Interviewer: How does a binder grip a surface where acidic side chains lie among aromatic rings and methionines? That is the problem at this site on a DUF4303 domain-containing protein from Paenibacillaceae.

The target sequence is MEHFFEIFQKQMVDALRADCTELIKHIGAERLYAVALVTDSDAGTVYLGMNTEESLQRRVEYYNREMDGGYSSDHPTLRWMPDEWGYSDSDLGRSRLVEVSNMLLNREDYSDESRAAFYEAATQALQKLDEEGVFASIPRSSLTLFVSVTDDDEAEQVEDYSAKRLNPEEVYQQFAERFDGIEDAEE

The starting minibinder, 64 residues long, is EDIEDLTPKELYYRVSYYMHRFRQQTGSPGPSLYDLARHIAESSDDDDDPENFLEFAEAFLRLR

Designer: It has to cover greasy patches while accommodating the charges beside them. Every structure and binding effect here, however plausible, is computed rather than measured.

Interviewer: Each mutant alters the template, our best binder so far, and is compared with it. Binder F60, in helix 3, rests against target H75 and T77. Would F60L be a step backward?

Designer: No, a predicted step forward, and it becomes the template. Leucine keeps the contact with target T77 and gives up H75. The smaller side chain may simply fit more comfortably.

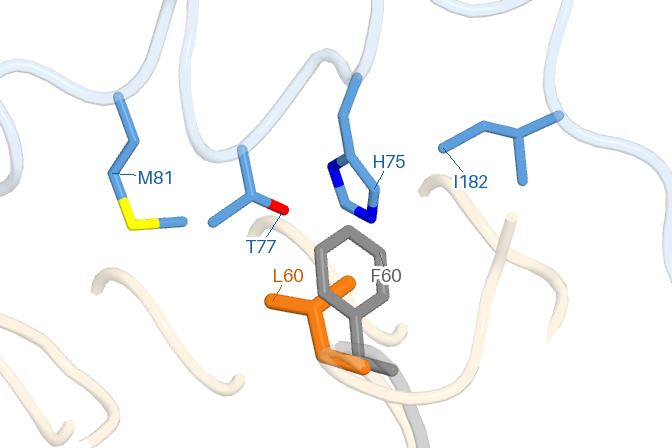
F60L near target H75 and T77, with the old side chain gray, the new one orange and target residues blue. Here and below, any dashes link polar atoms that lie close in one sampled model; only those that persist from model to model count as bonds in the text.

Interviewer: In helix 1, binder Y12 lies against target P76, T77, M81 and F179 and hydrogen-bonds to the backbone of W80 and M81. Binder S16 also touches M81. With Y12V+S16Y, would the complex be more or less stable?

Designer: Far less stable in the prediction, with no reliable binding position. Valine cannot make tyrosine's side-chain hydrogen bonds, and a ring at 16 may crowd the interface. Either could be responsible.

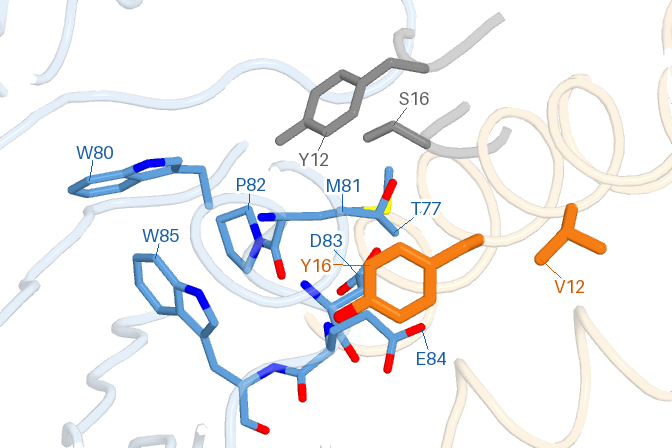
Y12V+S16Y laid onto the template's pose, near target T77, W80 and M81.

Interviewer: Binder M19 contacts target D83 and E84, binder S32 meets target R59 and Y63, and binder R38 grazes target E66. Would you expect M19W+S32M+R38K to loosen the hold?

Designer: Yes, the modelled hold loosens. The tryptophan adds target M81, the methionine trades target Y63 for Y62, and the lysine finds no lasting partner. Binder Y12 and Y34 lose some packing, so the added bulk may disturb the fit.

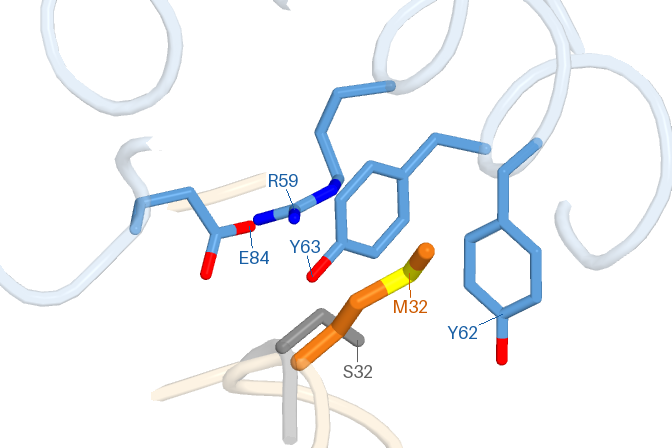
S32M beside target R59, Y62 and Y63.

Interviewer: Binder R23 leans on target D83, and binder D35 hydrogen-bonds to target Y62. Would R23Q+D35T+R38N be a step backward?

Designer: Yes, predicted binding worsens. The glutamine bonds to the backbone of target D83, but neither helix 2 replacement holds a contact. Losing the bond to Y62, or positive charge near an acidic surface, could explain it.

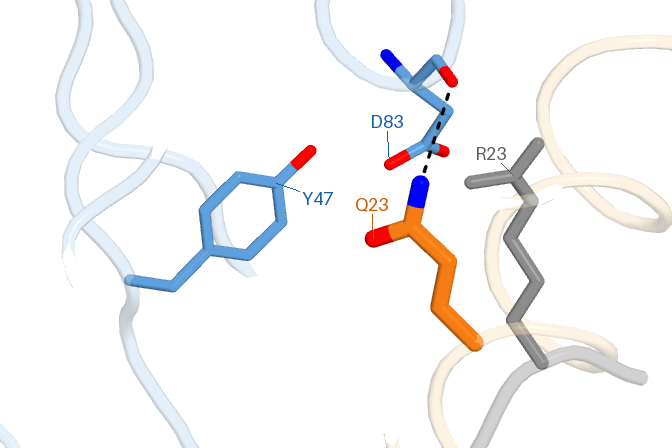
R23Q beside target Y47 and D83.

Interviewer: The backbone of binder L33 bonds to target Y63 and E84, while binder L63, in the tail, contacts target H75 and I182. Would L33E+L63K make the complex more or less stable?

Designer: Less stable, as computed. The glutamate sits close to target E84, where repulsion is likely, and the lysine hardly reaches target I182.

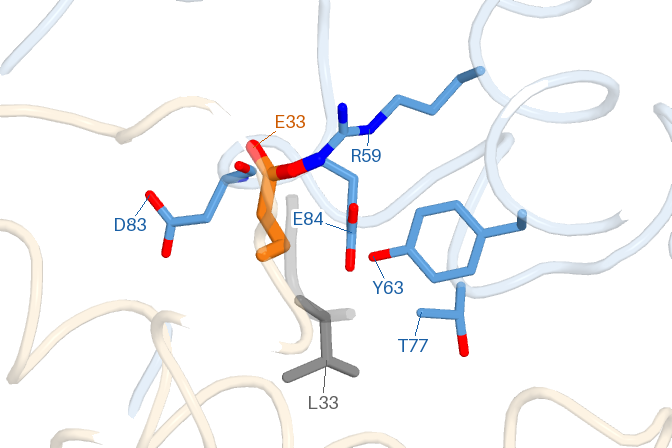
L33E near target Y63, D83 and E84.

Interviewer: Binder D35 bonds to target Y62, and binder L60 rests on target T77. Would you expect D35V+L60V to loosen the hold?

Designer: Yes, it is predicted to loosen. Binder V60 keeps T77 and gains a backbone bond to target H75, but V35 only brushes Y62. The missing hydrogen bond there may contribute.

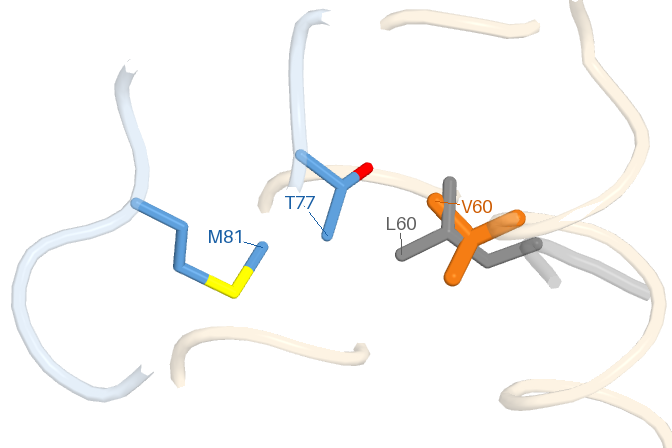
L60V beside target T77 and M81.

Interviewer: Binder Y13 lies across target A155, E156, E159 and F179, hydrogen-bonding to E159 and R178. Would Y13L set the binder back?

Designer: Yes, predicted binding worsens sharply, and no convincing arrangement emerges. This lone replacement suggests that greasiness is not enough here. Tyrosine offers both a flat ring for packing and a hydroxyl for charged partners.

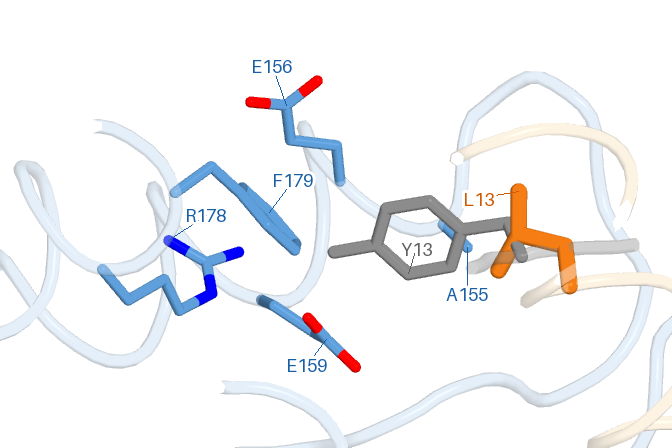
Y13L overlaid on the template's pose, near target E159, R178 and F179.

Interviewer: Binder S16 touches target M81, and binder P31, in a loop, skims target D83. With S16D+P31L, is the complex more or less stable?

Designer: Much more stable by prediction, so both enter the template. The aspartate adds packing against target T150, although it sits near acidic D83 and E159. The leucine still only skims D83, while binder L33 gains packing on target E84. These contacts don't explain so large a gain, and neither replacement can claim it alone.

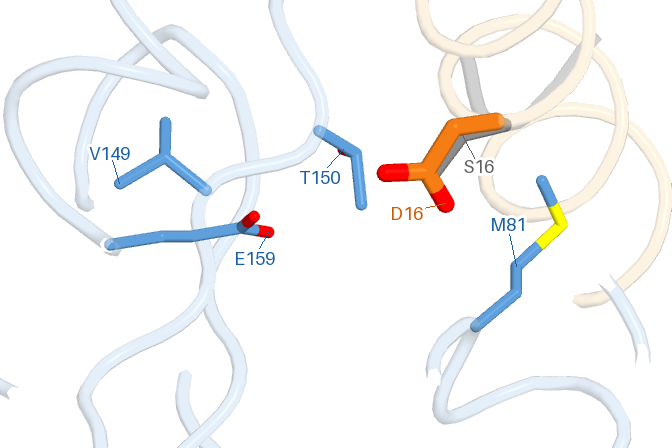
S16D among target M81, T150 and E159.

Interviewer: Binder K9 forms salt bridges with target E156 and E183 and lies along F179. Binder L63 rests on target I182. Would K9Y+L63F loosen the hold?

Designer: Yes, greatly in the modelling, which leaves the binder's placement uncertain. Removing a positive charge between acids is a plausible cause, though the tail changes too.

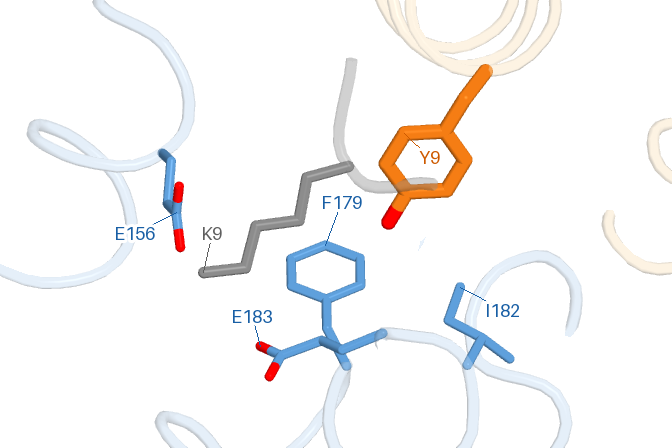
K9Y superimposed on the template's pose, near target E156, F179 and E183.

Interviewer: Binder R14 makes a salt bridge with target D152. Binder L61 touches target Y63 and M67, with backbone bonds to Y71 and H75. Would R14L+L61F be a step backward?

Designer: Yes, a large predicted one. The ring spreads onto target Y71, T77 and L78, but the salt bridges of binder R14 and R23 disappear. Lost charge pairing or crowding could be at fault.

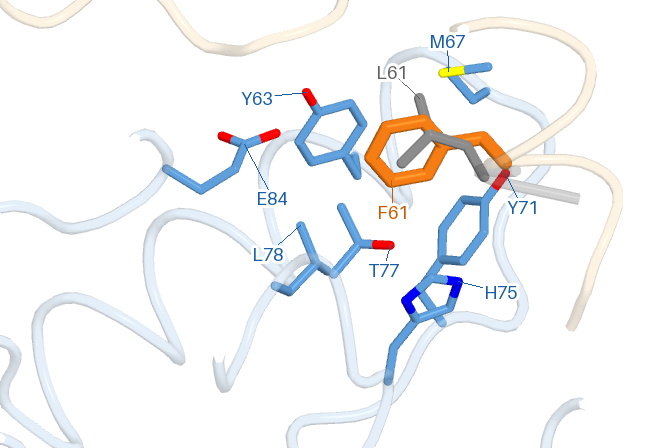
L61F among target Y63, M67, Y71 and L78.

Interviewer: Binder Y13 bonds to target E159 and R178, while binder M19 and L33 both contact target E84. Would Y13R+M19F+L33P leave the complex more or less stable?

Designer: Far less stable, as modelled, with no dependable pose to inspect. Arginine may be repelled by target R178, and proline lacks the backbone hydrogen that leucine can donate, but their effects can't be separated.

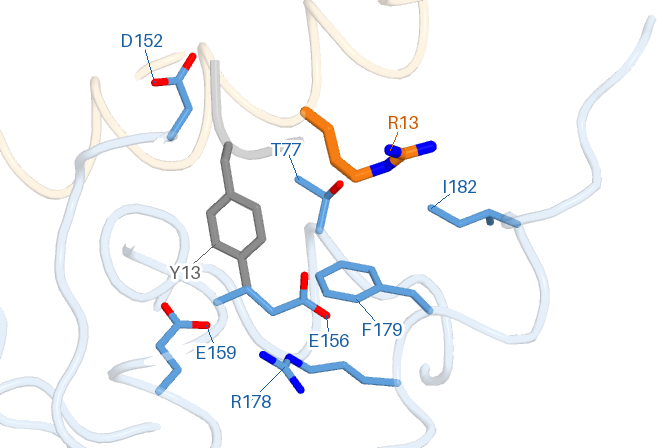
Y13R placed on the template's pose, near target E156, E159 and R178.

Interviewer: Return to binder L61, against target Y63 and M67. Would you expect L61F alone to loosen the hold?

Designer: Yes, the predicted hold is far looser, even with binder R14 intact. The ring keeps those partners and also presses against target Y71, H75, T77 and L78. The contacts alone don't explain the loss; perhaps a rigid ring strains a space that suits leucine.

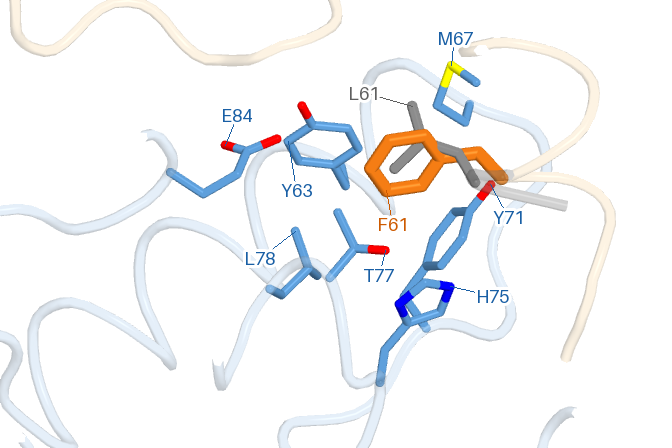
L61F beside target Y63, H75, T77 and L78.

Interviewer: Binder Y13 bonds to target E159 and R178, binder L31 grazes target D83, and binder D35 bonds to target Y62. Would Y13H+L31F+D35F be a setback?

Designer: Yes, computed binding is much worse, and the binder has no clear placement. Histidine may be too short to reach tyrosine's partners, and phenylalanine cannot reproduce aspartate's hydrogen bond.

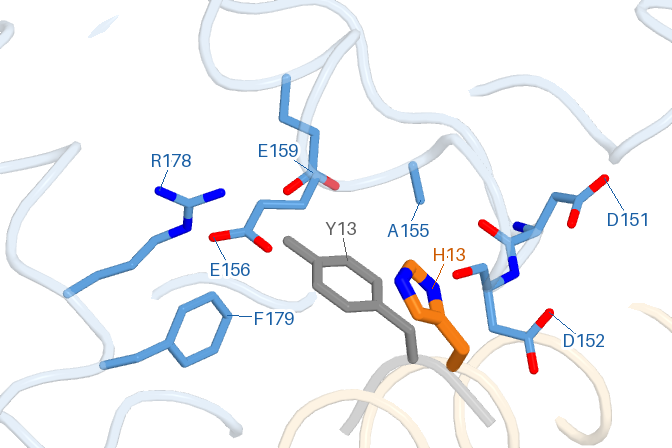
Y13H laid over the template's pose, near target E159, R178 and F179.

Interviewer: Binder Y12 bonds to the target backbone at W80 and M81, and binder D16 meets target M81 and T150. With Y12M+D16Y, would stability rise or fall?

Designer: It is predicted to fall steeply, without a trustworthy pose. Again tyrosine leaves 12 as another arrives at 16, so lost hydrogen bonds and crowding remain equally possible.

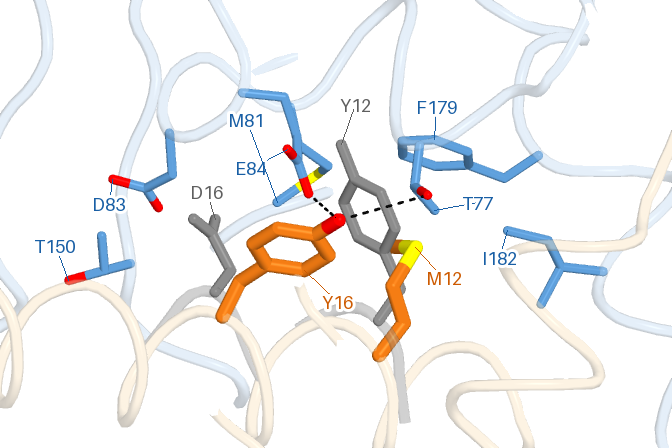
Y12M+D16Y near target M81, T150 and F179.

Interviewer: Binder D16 and Y17 both touch target T150, and binder Y34 lies against target Y63 and M67. Would you expect D16S+Y17G+Y34L to loosen the hold?

Designer: No, the modelled hold tightens, and this becomes the template. Serine keeps target M81 and T150, glycine hardly touches the target, and leucine retains target Y63. Binder R38 gains a salt bridge to target E66, while binder R14 loses its own. Relief of repulsion at 16 may help, which would suggest that the earlier gain owes more to P31L, but no mutant isolates either.

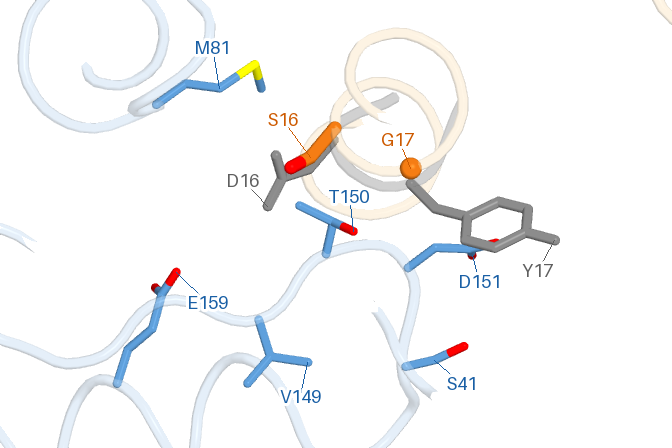
D16S+Y17G near target M81, T150, D151 and E159.

Interviewer: Binder K9 pairs with target E156 and E183, binder M19 touches target D83 and E84, and binder L61 rests on target Y63. Would K9R+M19L+L61F be a step backward?

Designer: Yes, predicted binding worsens greatly. Arginine preserves the salt bridges and leucine preserves the packing. The phenylalanine touches more of the target but loses the backbone bond to target Y71. Given its effect alone, L61F is the likeliest cause.

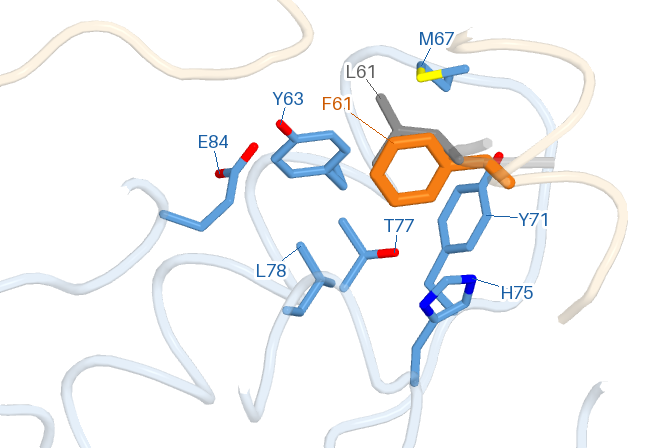
L61F near target Y63, Y71 and H75.

Interviewer: Binder G30 brushes target R59, binder L33 bonds to target Y63 and E84, and binder L61 also meets Y63. Would G30P+L33V+L61F make the complex more or less stable?

Designer: Much less stable, as computed. Proline makes no lasting contact, valine loses the bond to Y63, and the ring again reaches target T77 and L78. L61F may be enough to account for this, so we learn little about its companions.

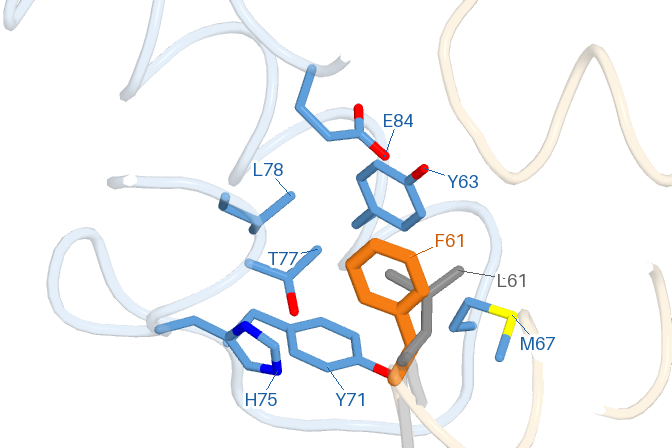
L61F among target Y71, T77 and L78.

Interviewer: Binder K9 lies along target F179, pairing with E156 and E183. Would you expect K9F to loosen the hold?

Designer: Yes, the predicted hold loosens severely. The ring still touches target E156 and F179, but the salt bridges are gone. Packing apparently cannot substitute for charge here.

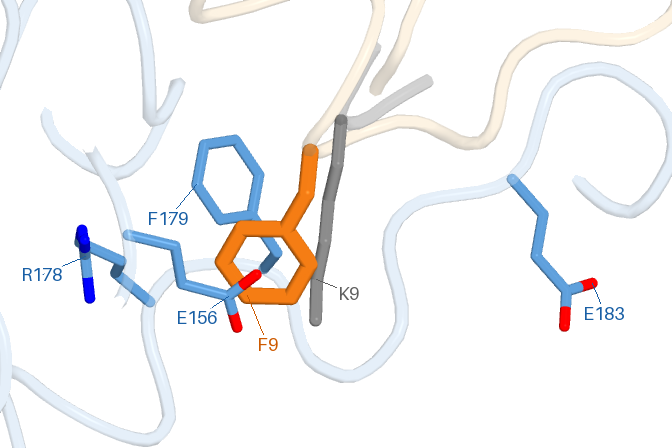
K9F beside target E156, F179 and E183.

Interviewer: Which design comes out best overall?

Designer: The one carrying Y17G+P31L+Y34L+F60L, with position 16 back at serine. It is predicted to bind far better than the start, with a confidently modelled interface.

Its sequence is EDIEDLTPKELYYRVSGYMHRFRQQTGSPGLSLLDLARHIAESSDDDDDPENFLEFAEALLRLR

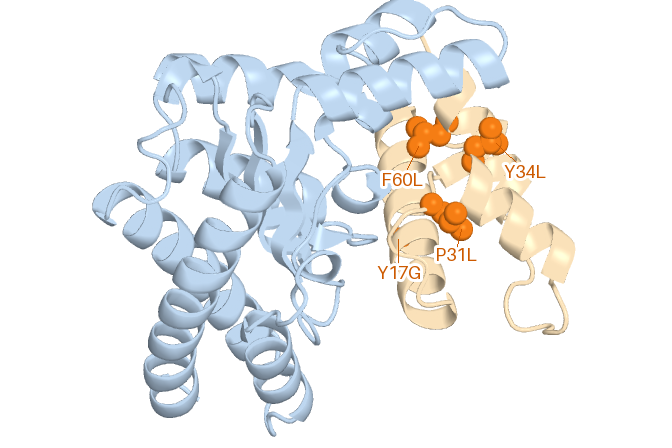
The final complex, with the target pale blue, the binder pale orange and side chains that differ from the start as orange spheres.

Interviewer: So what does this target want from a binder?

Designer: The predictions favor a helix 1 that combines packing with polar pairing. The clearest cases are a positive side chain at 9, for target E156 and E183, and tyrosine at 13, for target E159, R178 and F179. They also favor tyrosine at 12 with a small residue at 16, around target M81, though that evidence comes from combined replacements. Binder M19, H20 and R23 continue the interface around target D83.

Elsewhere, the favored design has leucines at 31, 33 and 34, with backbone bonds from the start of helix 2 to target Y63 and E84. It keeps aspartate at 35 for target Y62 and arginine at 38 for target E66. In helix 3, leucine is preferred over phenylalanine at both 60 and 61.

The predictions argue against trading charged or hydrogen-bonding anchors for purely greasy side chains and, more tentatively, against an acid at 33. They also disfavor a phenylalanine at 61, even though it touches more of the target.